A tryptophan on a β-strand was the most distinctive residue of the site addressed here, on the tRNA lysidine(34) synthetase TilS from an unclassified Chromobacterium, possibly one domain of it. A second tryptophan, an alanine-rich helix and proline-containing loops completed the surface.

The target sequence was: PAAVPLAALDPTAECLVEEWGGVLSWEWRPRGLPAALLAQGLLLCPRQGGERLASAVGRKPVKNFLQEAGIAPPLRERWPLLCDAGGRLLALPGVAVDADLAAGPGWWPCWRPLPASSG

The starting 67-residue minibinder was: SRLEELKERMKELIEELSEYLEKHPSYKAEIRIMKKMSSGDITESQAKLLVESLENMLKDAEEEEAQ

Backbone model:
Amino acid sequence: PAAVPLAALDPTAECLVEEWGGVLSWEWRPRGLPAALLAQGLLLCPRQGGERLASAVGRKPVKNFLQEAGIAPPLRERWPLLCDAGGRLLALPGVAVDADLAAGPGWWPCWRPLPASSG
Amino acid sequence: SRLEELKERMKELIEELSEYLEKHPSYKAEIRIMKKMSSGDITESQAKLLVESLENMLKDAEEEEAQ
């Protein structure tokens, strides 16, 4: 799917993202994204290949984060990237937040893929 | 107005949180940005996000102090 802006962000509510077939929600955690960053506007972006995210021990490929998190192989290629308005990768929803950005308490994105069957 | 009420709430929370900044330096830069935003042109949705965030930050700081 194409990149999708996340308008009118409300971290206390679930956000159905139909284009991506999933539900985005948020939890306040000891290490999460700073609120000022969320307020600037966010995008869900497709993987292009070669993306990397900061971890506690250095920058790692996105595919490693997904594999280590146990994300099923069919879901890995279509897992959304959470990005800022300029396209900077901030997080893998449900999996990880960039360790360099998560210096203190903040918002952690959660992702719940919906079943592919039509209703 | 609802937006002005939220902006006033932001200012109150920022003031309360200021006494905890020595022990929470990660908050200092973010608080500076939020303070500027509270006086600027922000939407009701943005203000609500910032109030919720400030309330959580204050709650965390108060709980840590009580330890």

All structures and effects were computed, and none was measured. Each step was compared with the parent sequence, the best design up to that point.

In the E30W/S45V variant, predicted recognition of the target was far poorer. Binder E30, in helix 2, had packed on target P34 and hydrogen-bonded to the backbone of A35 and A36, while binder S45, in helix 3, had touched target A8. No reliable pose emerged. Tryptophan cannot accept such bonds, but the valine may also have contributed.

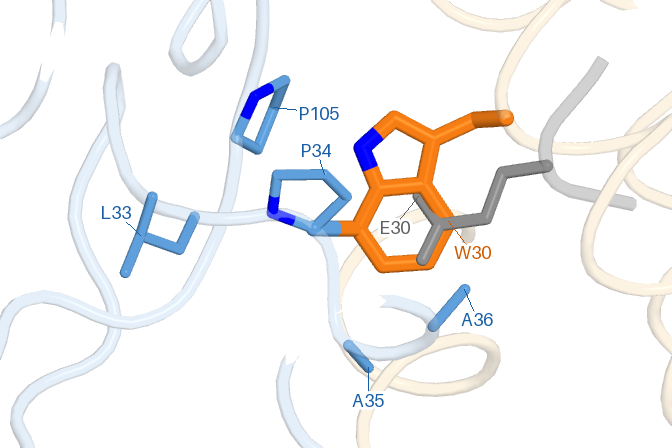
E30W near target P34, A35 and A36, with the old side chain gray, the new one orange and target residues blue. Dashes in these pictures mark polar contacts in a single prediction; the discussion ignores those that don't recur across predictions.

With L50M and M57F in place, the binder was predicted to underperform the parent sequence severely. In helix 3, L50 had rested on target A35 and M57 on target W28. Both replacements were hydrophobic, yet the complex could not be modelled with confidence, suggesting that shape mattered at one position or both.

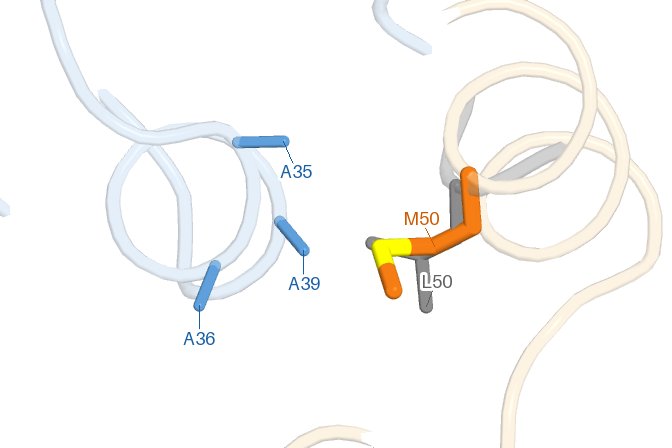
L50M, overlaid on the parent pose, with target A35, A36 and A39.

The pair E30L and M37E ranked far below the parent sequence in predicted binding. Leucine removed the carboxylate that had bonded to the target backbone, and glutamate put a charge in helix 2 where methionine had grazed target A39. The pose became uncertain, and either change could have been responsible.

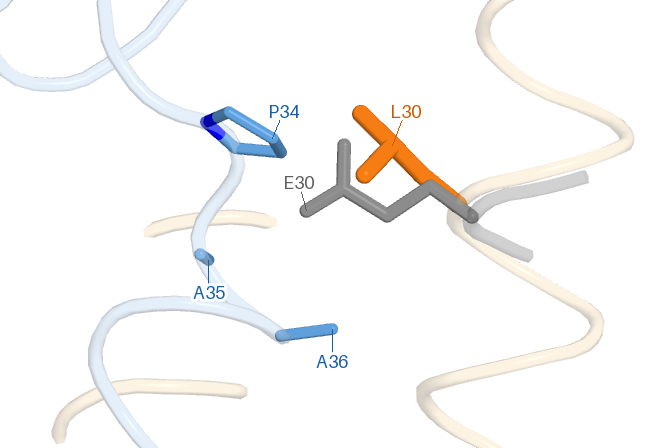
E30L, overlaid on the parent pose, with target P34, A35 and A36.

In the L49M variant, modelled recognition was much weaker. Binder L49, in helix 3, had nestled among target P11, L38, A39 and W107. Methionine exchanged the W107 contact for A35, and binder M37 reached target A36. Branched leucine probably filled this hollow better than a flexible, unbranched chain.

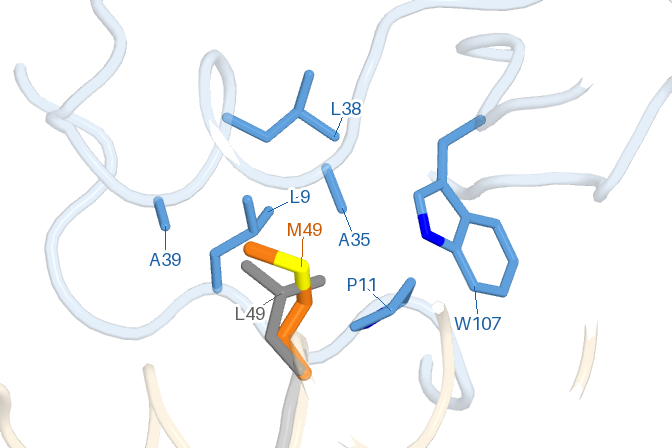
L49M among target P11, A35, L38, A39 and W107.

With S53W in place, the binder fell far short of the parent sequence in the prediction. Binder S53, midway along helix 3, had hydrogen-bonded to target W107. The variant had no dependable pose, plausibly because an indole could neither fit the space nor reproduce the hydroxyl's bond.

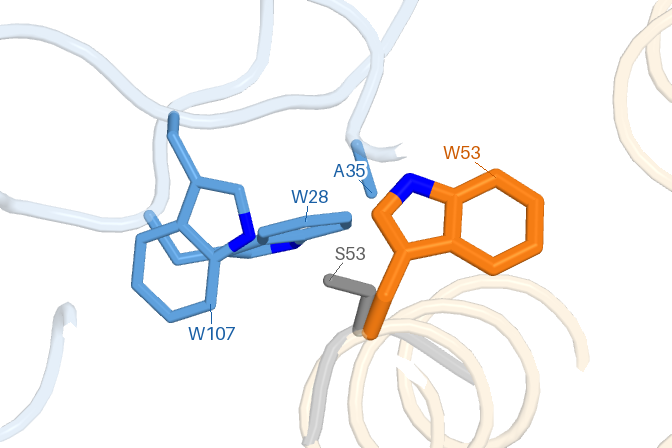
S53W, overlaid on the parent pose, with target W28, A35 and W107.

The replacement S53N was also predicted to bind far less well. Asparagine can form hydrogen bonds, but no credible complex was obtained. Together with S53W, this suggested that the bond to target W107 depended on serine's small size and exact reach.

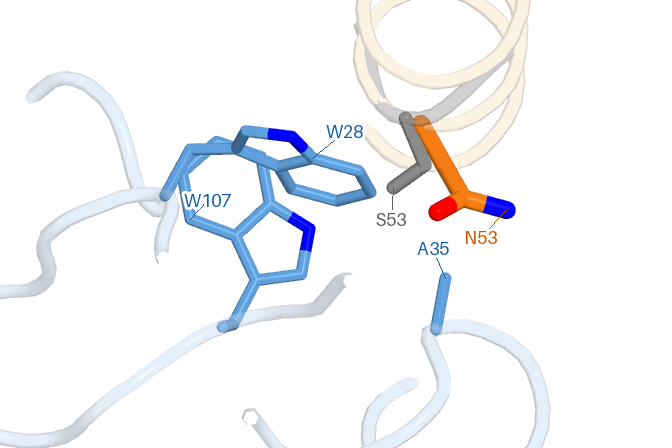
S53N, overlaid on the parent pose, with target W28, A35 and W107.

In the D60P variant, computed recognition deteriorated sharply. Binder D60, late in helix 3, had hydrogen-bonded to target W28, and the variant could not be placed reliably. Proline removed that bonding group and, lacking a backbone NH, may also have distorted the helix.

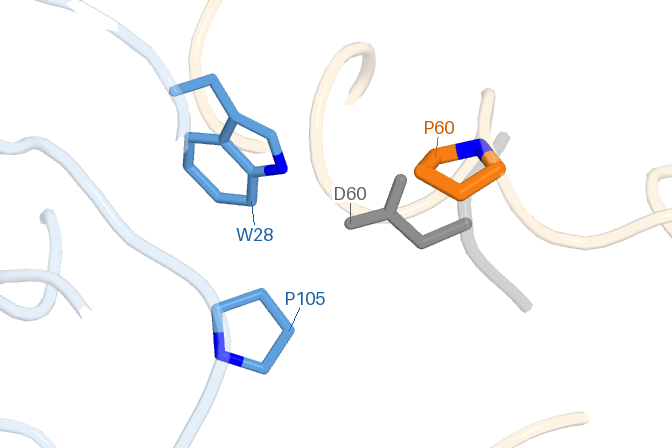
D60P, overlaid on the parent pose, with target W28 and P105.

With D60A in place, the binder was expected to perform far worse than the parent sequence. Alanine lost the bond to target W28 and made no lasting contact, although binder S53 now touched W28. Since alanine suits helices, the likelier problem was its short reach.

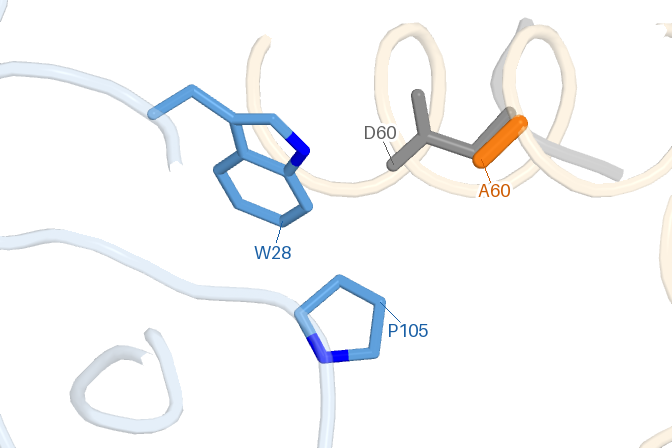
D60A beside target W28 and P105.

The pair E52V and D60W surpassed the parent sequence in predicted binding and was carried forward. Binder V52 packed on target T12 and W107, as glutamate had, but without a charge. Binder W60 traded the hydrogen bond for packing across target W28, R29 and P30, a surface suited to a flat ring. Binder M37 gained target A36 and S53 gained W28, while E30 lost its bond to A36 and L50 its packing on A35. The broader contact of W60 was a plausible cause, but neither replacement was tested alone.

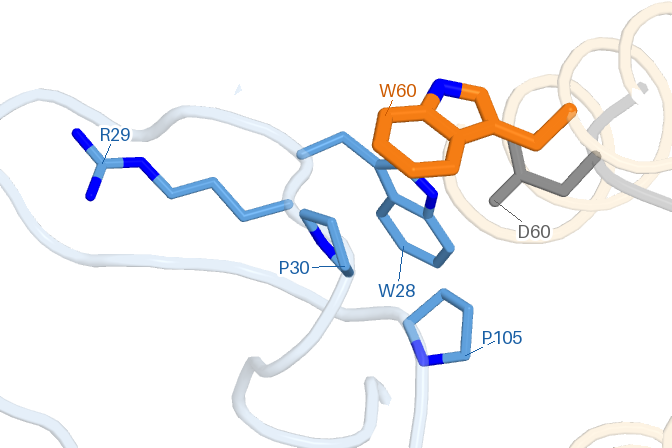
D60W with target W28, R29, P30 and P105.

In the S45A variant, predicted recognition was better, and this became the parent sequence. Serine and alanine alike only brushed target A8 and L9, so the contacts did not explain the gain. Alanine's stronger preference for helices may have helped.

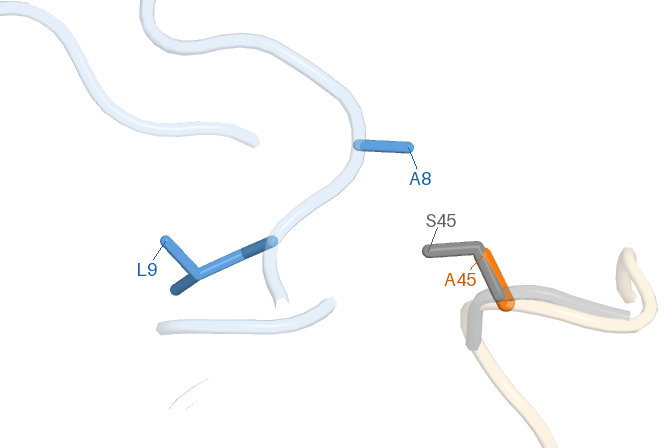
S45A beside target A8 and L9.

With M37Q and L50I in place, the binder was predicted to trail the parent sequence by a wide margin. Binder Q37 kept methionine's packing on target A36 and added a bond to its backbone, whereas I50 lost leucine's faint contact with target A35. The added bond thus did not ensure a gain. Either the polar amide or β-branching within helix 3 could have been costly.

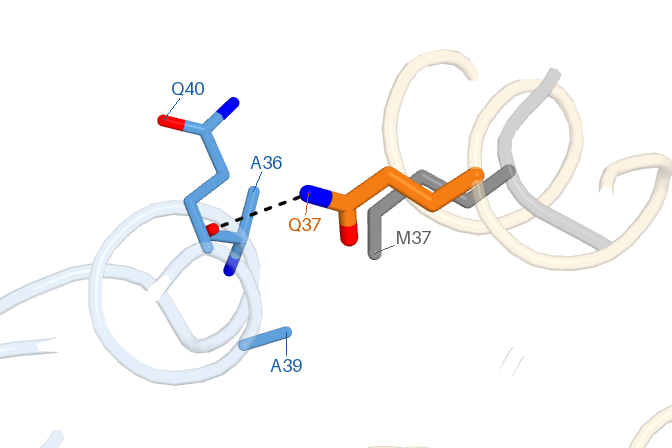
M37Q with target A36, A39 and Q40.

The replacement Y27V was about level with the parent sequence in predicted binding and was not retained. Valine, in helix 2, packed on target P105 as tyrosine had, suggesting that a ring was dispensable there. Binder E30 regained its bond to target A36, while V52 lost T12 and W60 lost W28 and R29.

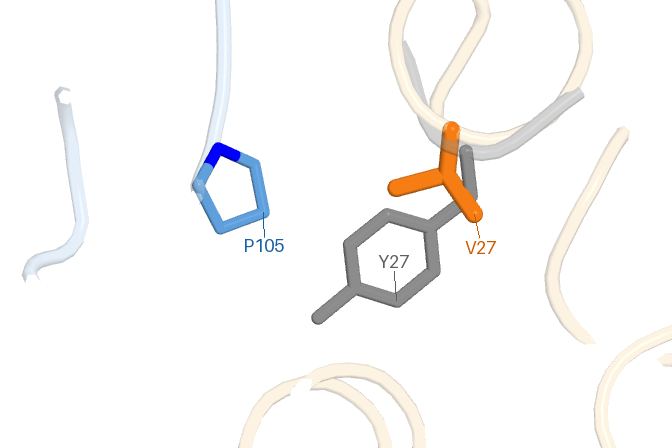
Y27V beside target P105.

In the L49A variant, modelled recognition was far poorer. Binder L49 had packed on target P11, L38 and A39, but alanine reached only P11, and binder W60 slipped off target W28 and R29. Truncation probably left the hollow underfilled. As with L49M, leucine appeared the better fit.

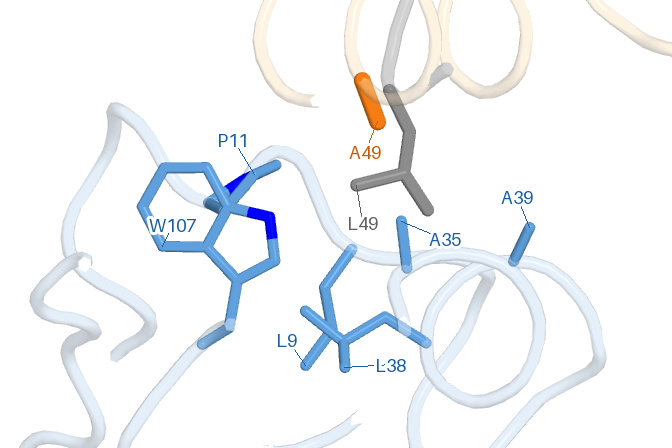
L49A among target P11, L38, A39 and neighbouring residues.

With M34K and M57L in place, the binder greatly underperformed the parent sequence in the prediction. Binder K34, in helix 2, skimmed target A35 as methionine had. Binder L57 kept target W28 and added P105, which binder Y27 lost. These modest shifts did not account for so large a decline, and the two replacements were not separated.

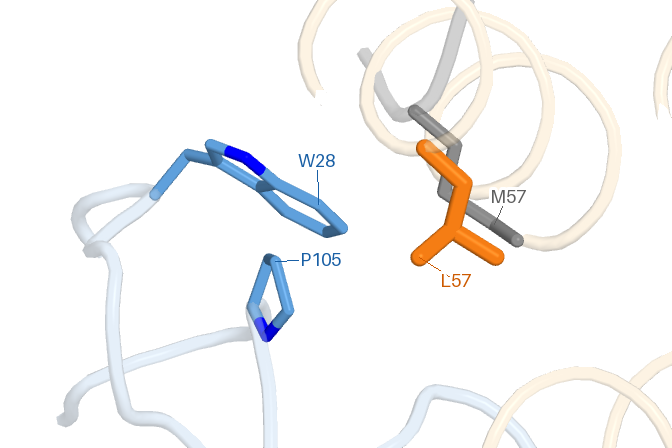
M57L with target W28 and P105.

The replacement E30D was predicted to outperform the parent sequence and was adopted. Glutamate had packed on target P34 and by now bonded only to the A35 backbone. Aspartate packed on P34 and A35 and bonded to the backbone of both A35 and A36. Binder M37 gained target A39 and Q40 and L49 gained L9, while V52 lost W107. The shorter acid probably capped the free NH groups at the start of the target helix more snugly.

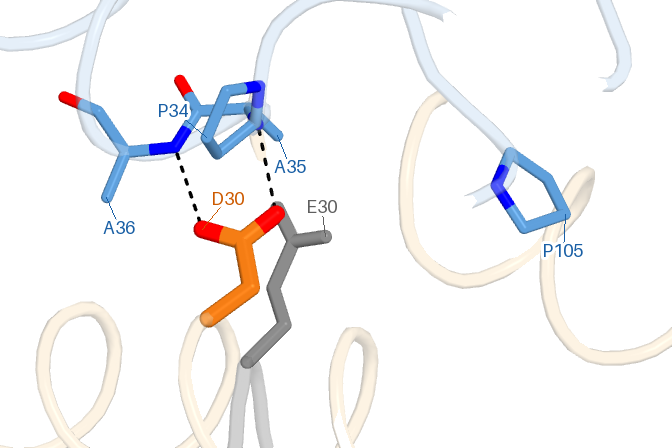
E30D with target P34, A35 and A36.

In the D30P variant, computed recognition was much poorer. Proline made no stable contact, and in helix 2 binder S26, I33 and M37 lost target A103, A36 and A39, respectively. New contacts of binder V52 with target W107 and S53 with W28 did not compensate. Loss of the cap, distortion of helix 2, or both could explain this.

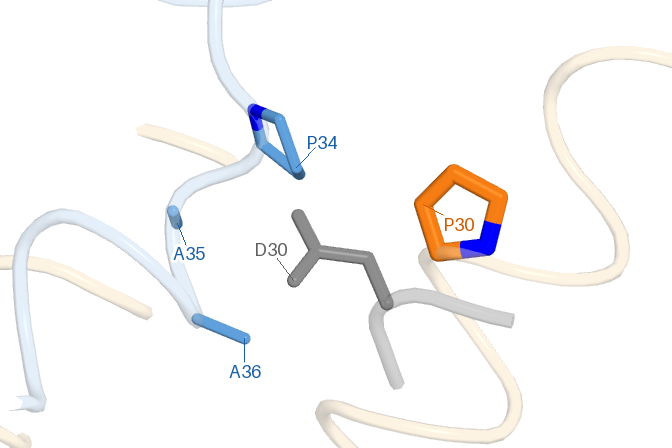
D30P with target P34, A35 and A36.

With V52L in place, the binder roughly matched the parent sequence in predicted binding, and valine was kept. Leucine packed on target P11 and W107 instead of T12. Binder S53 gained target W28, while L49 lost L9 and A35, so the changes may have cancelled out.

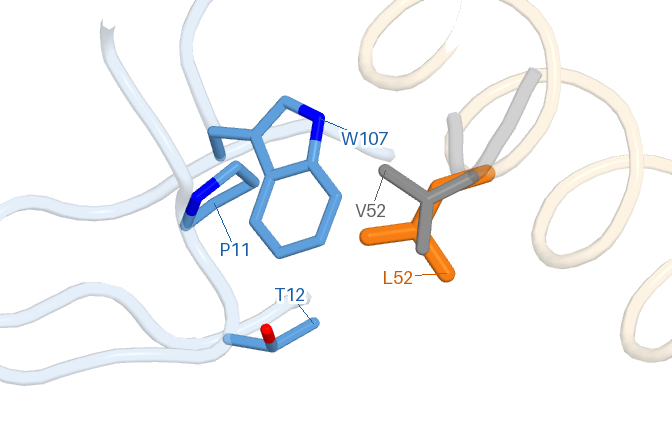
V52L with target P11, T12 and W107.

The best design carried E30D, S45A, E52V and D60W. It had a confidently modelled interface and was predicted to bind far better than the starting design.

Its sequence was: SRLEELKERMKELIEELSEYLEKHPSYKADIRIMKKMSSGDITEAQAKLLVVSLENMLKWAEEEEAQ

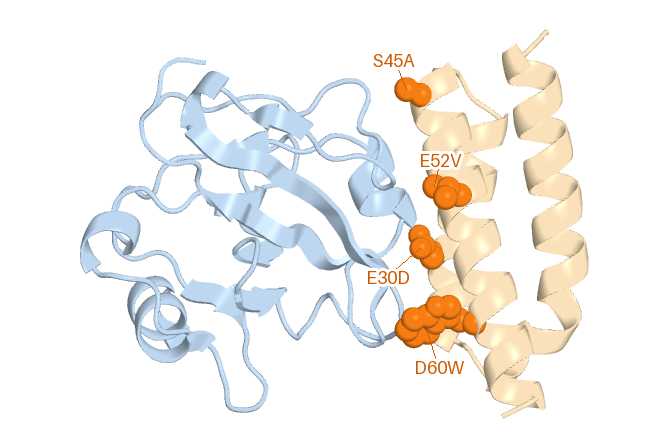
The whole final complex, with the target pale blue, the binder pale orange and side chains that differ from the start as orange spheres.

Overall, the predictions favored a short acid at binder position 30 to meet the backbone of target A35 and A36, leucine at 49 for the hollow formed by target P11, L38 and A39, and serine at 53 to bond with target W107. Tryptophan at binder position 60, spanning target W28, R29, P30 and P105, was favored in combination with valine at 52. Alanine suited position 45, while position 52 accepted valine or leucine and position 27 tyrosine or valine. Binder Q46, bonded to the target A39 backbone, and I33 and N56, packed on target A36 and W28, supported the interface but were never varied.

The predictions disfavored proline at binder positions 30 and 60, alanine at 49 and 60, methionine at 49, and larger side chains at 53. Binder M34, M37, L50 and M57 were changed only in pairs, all predicted to bind far worse, so keeping them was the cautious choice.